A phenylalanine set in a helix, with charged residues nearby, is the most distinctive feature of this site on the protein translation factor SUI1 homolog from flowering plants (Mesangiospermae). The site also takes in an acidic stretch with phenylalanines of its own.

Target sequence: MPAAGSPDPFADDDALPPSSSFDPFADDAAAGADDAYVHLRVQQRNGRKTLTTVQGLSAGYNYAKVLRDLKRELCCNGTLVEDKELGNVIQLQGDHRKRVAGFLAKAGLAKTDCIKVHGF

The binder is a nanobody, numbered sequentially rather than by an antibody convention.

Starting sequence: QLQLVESGGGLVQAGGSLRLSCTASGSTFEIGWFRQGPGKEREFVASINEYNGRIYYADSVKGRFTISRDNAKNTLYLQMNSLKSEDTAVYYCAAATFVSGGRYEEHWGKGTRVTVSS

Computed backbone of the complex, before any changes:
């Protein structure tokens, strides 16, 4: 398919080719993510709003920052719950499993292969 | 709009040291340094992930450069020791932020020039 029939002063001539998404930190994120599994689940209470839970992030992470950034990005309520057996669990109002998976990978918090998205 | 302001570049003799600074006007989740030498492509130098504190270096600078962060001043540093002529470049501060909708933005400073003379 031909690209264009007429010049566009903002798009052609000796301009640099349009970059595919340039992610200056992409190698960094992949190299630094933990190998531990992170579990993303959705819970639905009787006739109530669903919750997304995030379980398995390392204890040393800055959970306050992670939660703050997730709540802002997803425009939802959320809280951190400390559990003796499960560790720190992030709870977010709504079903955000897909977007949270993307966030964790982009943020370098978990490798994509180590993110388990559960279907219930 | 995140602003990144670099400083600390200059002329230094081979074997010498420089410390670069980058002050950020807002919150980031990852911040680091890139450089572009004369006639070369931009390359990664070092970075810090702000969620877990992990630090990464390019192989070419390991052992010579040290990245660090002062969170109170929202400032990133690059201590460059044992400088070589190959380190001559414009050094850019770069950072990643999350925006609404599950996307992120990449932000770049204007750069600070480092020249290493033999």

All structures and outcomes here are computed, and none comes from measurement. At the start, binder Tyr51 and Phe98 lie against the helical surface around target Phe103, while binder Phe34 and Trp108 meet the stretch from target Phe22 to Phe25. Each design is compared with the parent sequence, the best variant up to that point.

## Design 1: position 52

Replacing Asn52 with Thr is predicted to boost binding, and Thr52 enters the parent sequence. Both residues rest against target Tyr61, and binder Tyr56 loses a hydrogen bond to the backbone of target Gly32. Threonine's methyl group may suit the aromatic ring, but the contacts do not establish a cause.

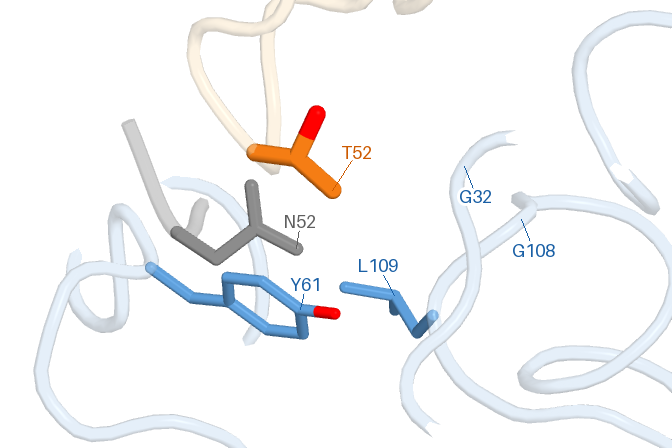
Asn52 to Thr, with the old side chain gray, the new one orange, and target Gly32, Tyr61, Gly108 and Leu109 blue. In every panel, a dashed line is a polar contact in that particular model; some don't hold up in repeat predictions, and the text doesn't count them.

## Design 2: positions 52 and 96

Thr52 to His and Ala96 to Lys together boost predicted binding, and both are carried forward. His52 stays against target Tyr61. Lys96 keeps alanine's contact with target Phe25 and adds a salt bridge to target Asp23, a plausible benefit beside this acidic stretch. Binder Tyr56 regains its hydrogen bond and the backbone of binder Gly102 bonds to target Lys106, although binder Tyr51 leaves target Phe103.

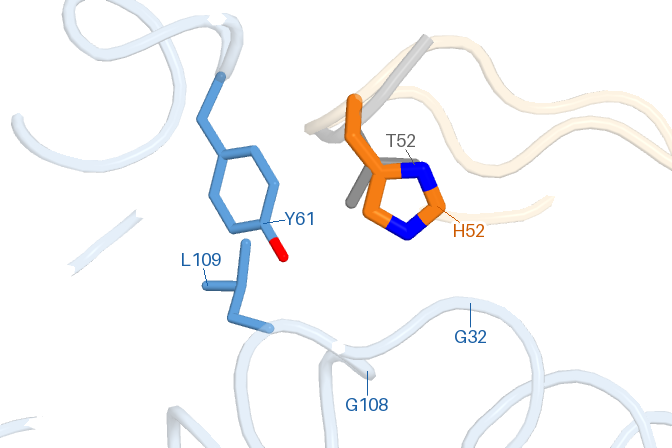
Thr52 to His beside target Gly32, Tyr61 and Leu109.

## Design 3: positions 30 and 50

Glu30 to Arg with Glu50 to Asp is predicted to diminish binding, so neither is kept. Arg30 still touches target Phe25 and turns a like-charge pairing with target Asp28 into a salt bridge. Asp50, like glutamate, contacts target Lys65. These apparently favorable contacts leave the decline unexplained.

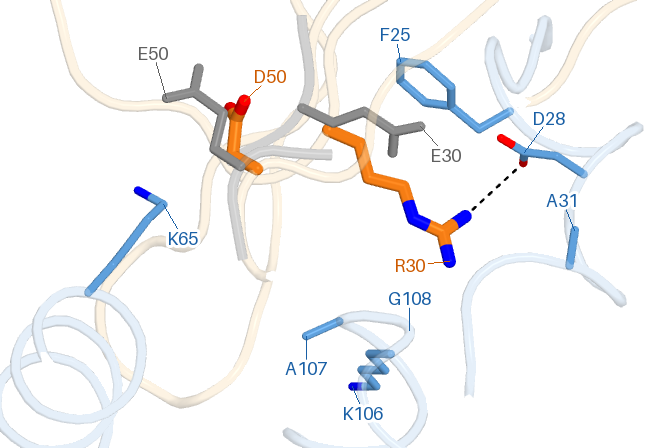
Glu30 to Arg and Glu50 to Asp, with target Phe25, Asp28 and Lys65.

## Design 4: positions 28 and 51

Thr28 to Val and Tyr51 to Phe are predicted to diminish binding sharply, and the parent sequence stands. Position 28 bonds to target Lys65 through its backbone, which valine preserves. Phe51 keeps the backbone bond to target Asn62 and the packing around target Val66 and Leu109, but lacks the hydroxyl that bonds to target Asp69. That missing bond is a likely cause, though the pose shifts and Val28 may contribute.

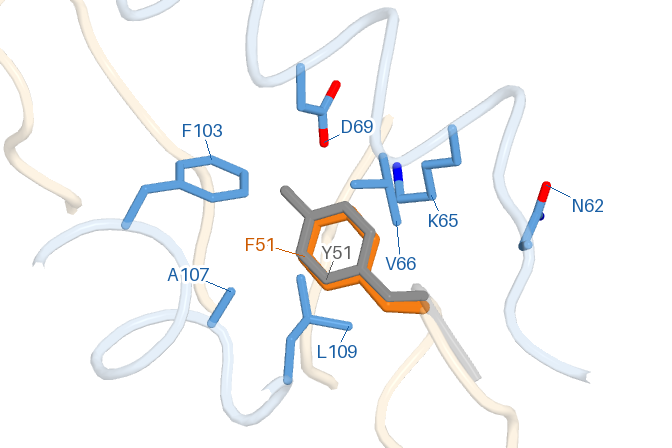
Tyr51 to Phe among target Asn62, Val66, Asp69 and Leu109.

## Design 5: positions 51 and 100

Combining Tyr51 to Val with Ser100 to His greatly diminishes predicted binding, and the pair is dropped. The binder can no longer be placed reliably, so its new contacts are unknown. In the parent sequence, Ser100 only grazes target Glu73, whereas Tyr51 packs extensively and bonds to target Asp69. Losing both ring and hydroxyl is therefore the likelier explanation.

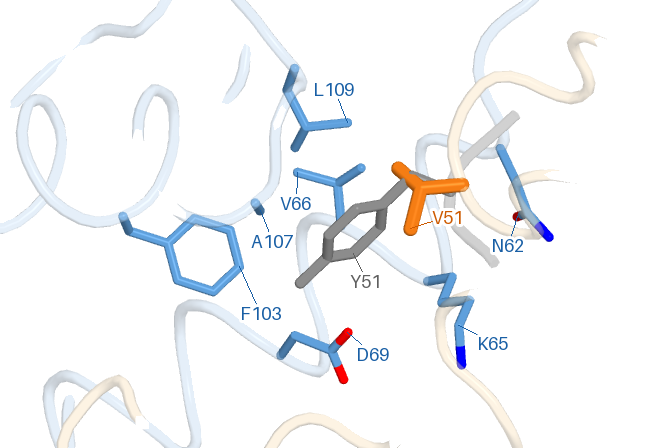
Tyr51 to Val, with target Lys65, Asp69 and Ala107.

## Design 6: positions 28, 29 and 54

Thr28 to Asp, Phe29 to Asp and Arg54 to Glu are expected to diminish binding severely, and none is retained. No dependable pose emerges. In the parent sequence, Phe29 covers target Ala107, and Arg54 bonds to the backbone of target Gly32 and pairs with target Asp34. Three new carboxylates probably sacrifice these interactions while repelling the acidic stretch.

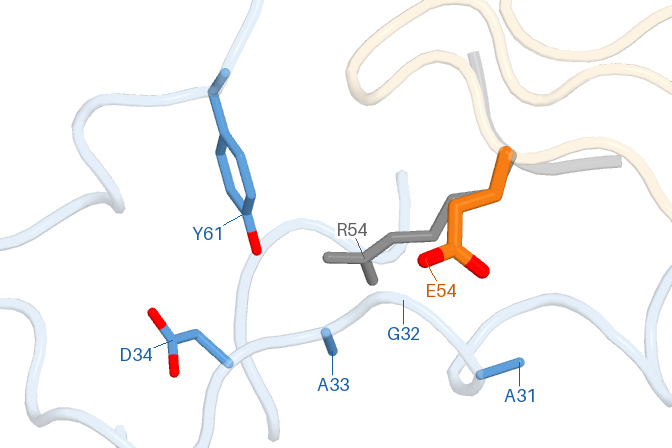
Arg54 to Glu near target Gly32, Asp34 and Tyr61.

## Design 7: position 106

Glu106 to Asp leaves predicted binding essentially unchanged, and glutamate stays. The shorter side chain still touches target Pro24 but no longer packs against target Asp23, and binder Tyr56 parts from target Asp28. Either acid puts negative charge near target Asp23, which may be why the exchange matters little.

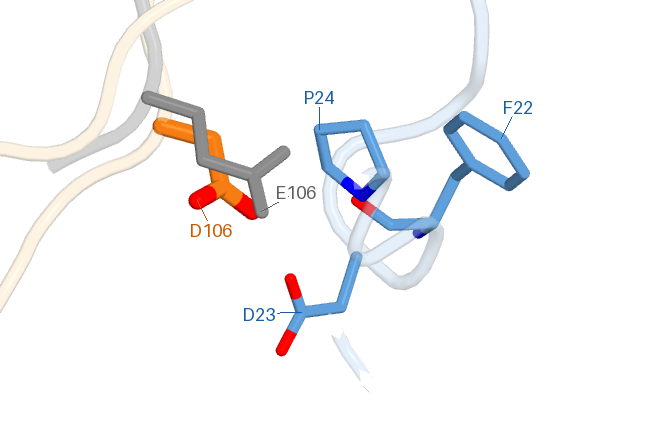
Glu106 to Asp beside target Phe22, Asp23 and Pro24.

## Design 8: position 52

Returning His52 to Thr is predicted to boost binding and gives the next parent sequence. Contact with target Tyr61 persists as the pose shifts. Binder Tyr51 regains target Phe103, while binder Tyr56 loses its bond to target Gly32. Because this design differs from design 1 only by Lys96, the gain in design 2 can be assigned to the lysine.

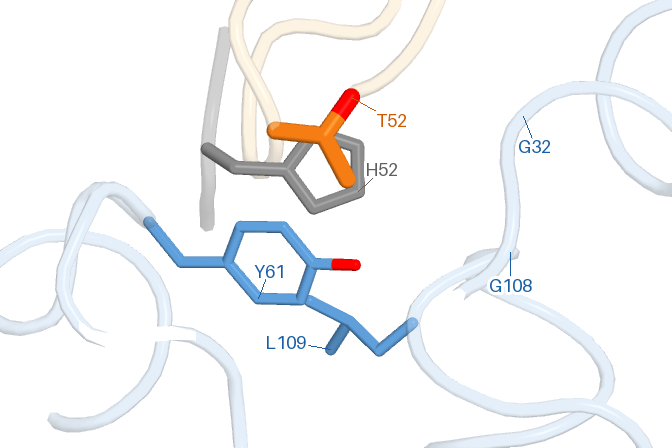
His52 to Thr, with target Gly32, Tyr61 and Leu109.

## Design 9: positions 29 and 102

With Phe29 to Gln and Gly102 to Gln, predicted binding diminishes, and both are set aside. Gln29 still meets target Ala107, and Gln102 keeps the backbone bonds to target Glu73 and Lys106. However, the pose moves and binder Phe98 loses target Ala107. A polar amide may cover alanine less well than a ring does, or the binder loop may need glycine's flexibility.

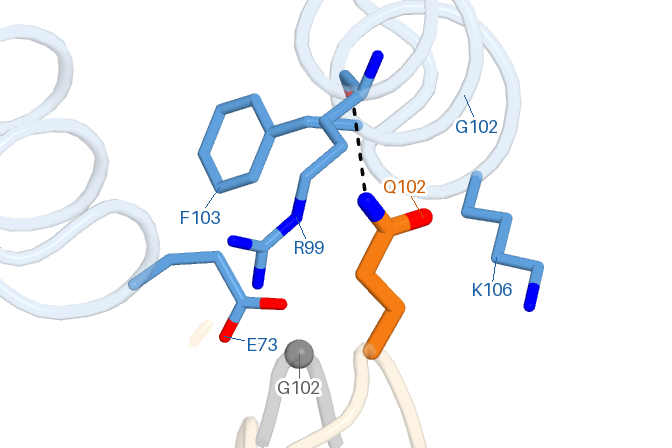
Gly102 to Gln near target Glu73, Phe103 and Lys106.

## Design 10: positions 31 and 47

Ile31 to Met and Ser47 to Met are predicted to boost binding, and both join the parent sequence. As before, position 31 only brushes target Phe25 while position 47 lies against it. In the shifted pose, binder Glu50 gains a salt bridge to target Lys65 as binder Ser27 loses its bond there, and binder Arg54 reaches target Ala33. The benefit may thus come indirectly, from how the binder sits.

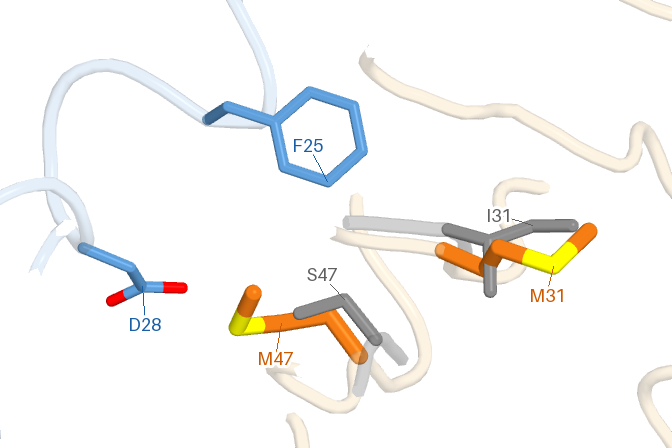
Ser47 to Met and Ile31 to Met, with target Phe25 and Asp28.

## Design 11: positions 52 and 98

Thr52 to Asn with Phe98 to Leu is predicted to diminish binding markedly and is not adopted. Asn52 still touches target Tyr61. Phe98 spans target Glu73, Phe103, Lys106 and Ala107, whereas leucine, in an altered pose, reaches only Asp69 and Phe103. Binder Gly102 also loses its bond to target Lys106. Reduced coverage of the helices probably matters, but design 1 suggests that Asn52 shares the cost.

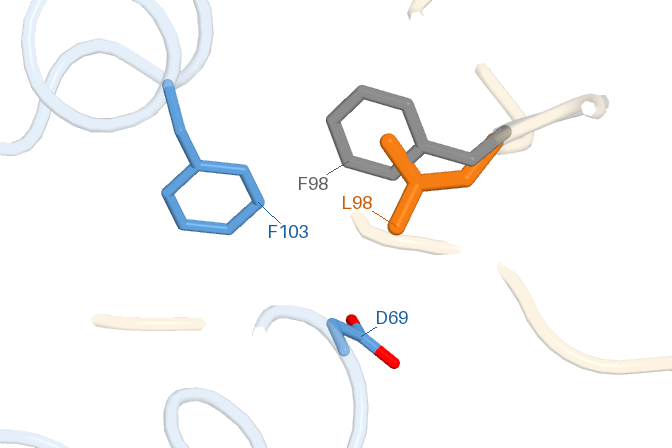
Phe98 to Leu at target Asp69 and Phe103, with the old binder laid onto the new pose.

## Design 12: position 98

Phe98 to His has little effect on predicted binding, so phenylalanine remains. With a shift in pose, histidine gives up target Glu73 and Ala107 but lies against Asp69, Phe103 and Lys106. Both His98 and the backbone of binder Arg103 hydrogen-bond to target Lys106. A flat ring with added polar bonds seems to offset the lost packing.

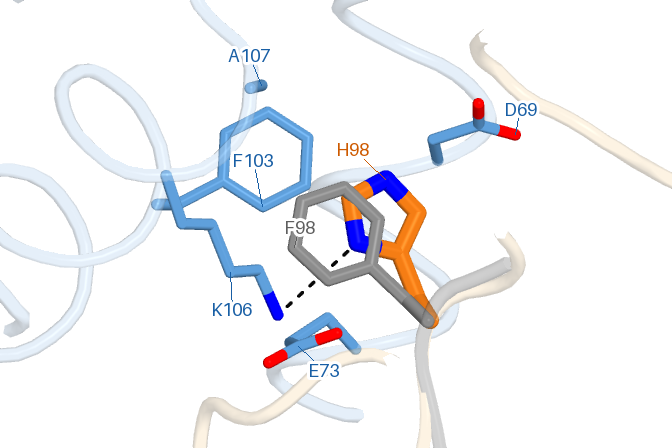
Phe98 to His among target Asp69, Phe103 and Lys106.

## Design 13: positions 94 and 98

Ala94 to Phe and Phe98 to Tyr strongly diminish predicted binding, and the parent sequence is unchanged. Alanine skims target Phe25, but Phe94 finds no stable partner. Tyr98 keeps target Phe103 and Ala107 while losing Glu73 and Lys106. The pose also moves binder Glu30 near the like-charged target Asp23 and costs binder Arg54 and Lys96 some packing. Extra bulk at either replaced position could be responsible.

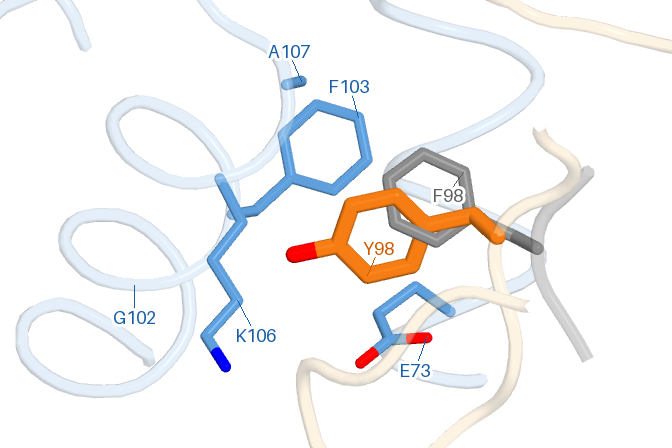
Phe98 to Tyr near target Glu73, Phe103 and Ala107, with the old binder overlaid on the new pose.

## Design 14: positions 47 and 106

After Met47 to Ser and Glu106 to Thr, predicted binding holds about level, and neither is carried forward. Serine touches target Phe25 more lightly than methionine does. Thr106 grazes target Phe22, Pro24 and Phe25, where glutamate by now has no lasting contact. The shifted pose brings binder Pro38 onto target Pro9 and Phe10, so gains and losses may cancel.

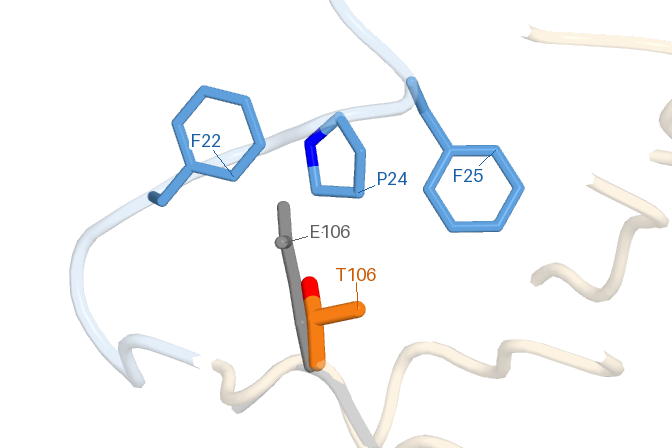
Glu106 to Thr beside target Phe22, Pro24 and Phe25, with the old binder laid onto the new pose.

## Design 15: positions 94, 100 and 104

Ala94 to Ile, Ser100 to Gly and Tyr104 to Val are predicted to boost binding, and all are kept. As the pose shifts, Ile94 gathers with binder Phe34 and Phe44 around target Phe22, while binder Glu30 and Lys96 release target Phe25. Gly100 makes a backbone bond to target Glu73 that serine lacks, and Val104 preserves tyrosine's contact with target Lys106. The hydrophobic cluster and the new bond are both plausible contributors, but no replacement is isolated.

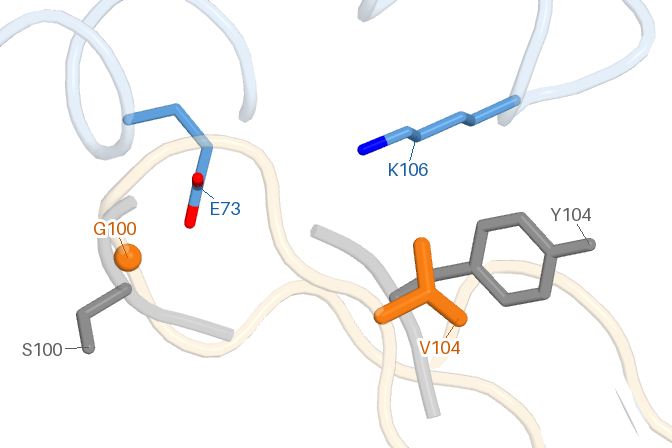
Tyr104 to Val and Ser100 to Gly, with target Glu73 and Lys106.

## Design 16: positions 29 and 96

Phe29 to Gly with Lys96 to Phe is predicted to diminish binding, and the pair is discarded. Glycine gives up the packing on target Ala107. In the changed pose, Phe96 lies against target Pro24 and Phe25, whereas lysine only brushes Phe22. This added packing apparently cannot make up for losing the ring at 29, the charge at 96, or both.

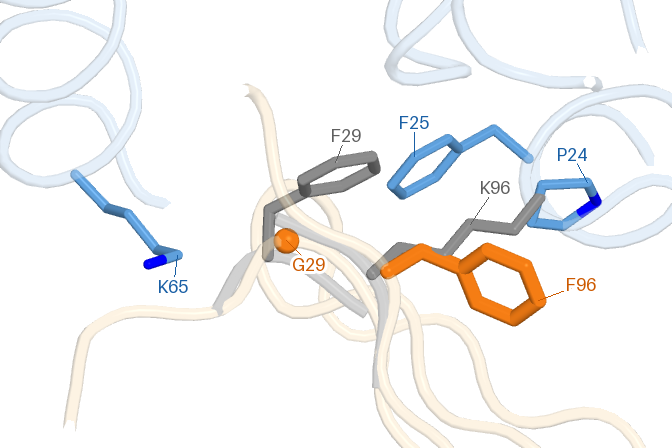
Lys96 to Phe and Phe29 to Gly near target Pro24, Phe25 and Lys65, with the old binder overlaid on the new pose.

## What the predictions favor

Design 15 ranks best overall, with a confidently modelled interface and predicted binding far above that of the start. It carries Met31, Met47, Thr52, Ile94, Lys96, Gly100 and Val104.

Final sequence: QLQLVESGGGLVQAGGSLRLSCTASGSTFEMGWFRQGPGKEREFVAMINEYTGRIYYADSVKGRFTISRDNAKNTLYLQMNSLKSEDTAVYYCIAKTFVGGGRVEEHWGKGTRVTVSS

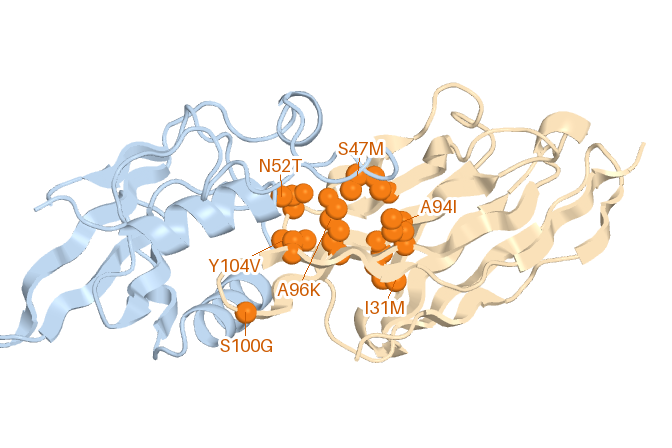
The final complex, with the target pale blue, the binder pale orange and side chains that differ from the start as orange spheres.

On the target's helices, the predictions favor flat rings: binder Tyr51 with its hydroxyl on target Asp69, Phe or His at binder position 98 against target Phe103, and binder Phe29 over target Ala107. Nearby, threonine is preferred at binder position 52, and binder glycines 100 and 102 offer backbone bonds to target Glu73.

Along the acidic stretch, they favor hydrophobic side chains at binder positions 34, 44, 47 and 94 around target Phe22, with positive residues at 54 and 96. The changes to avoid, each tested only in combination, are acids at binder positions 28, 29 and 54, loss of the Tyr51 hydroxyl or the Phe29 ring, Leu or Tyr at 98, and Phe at 94.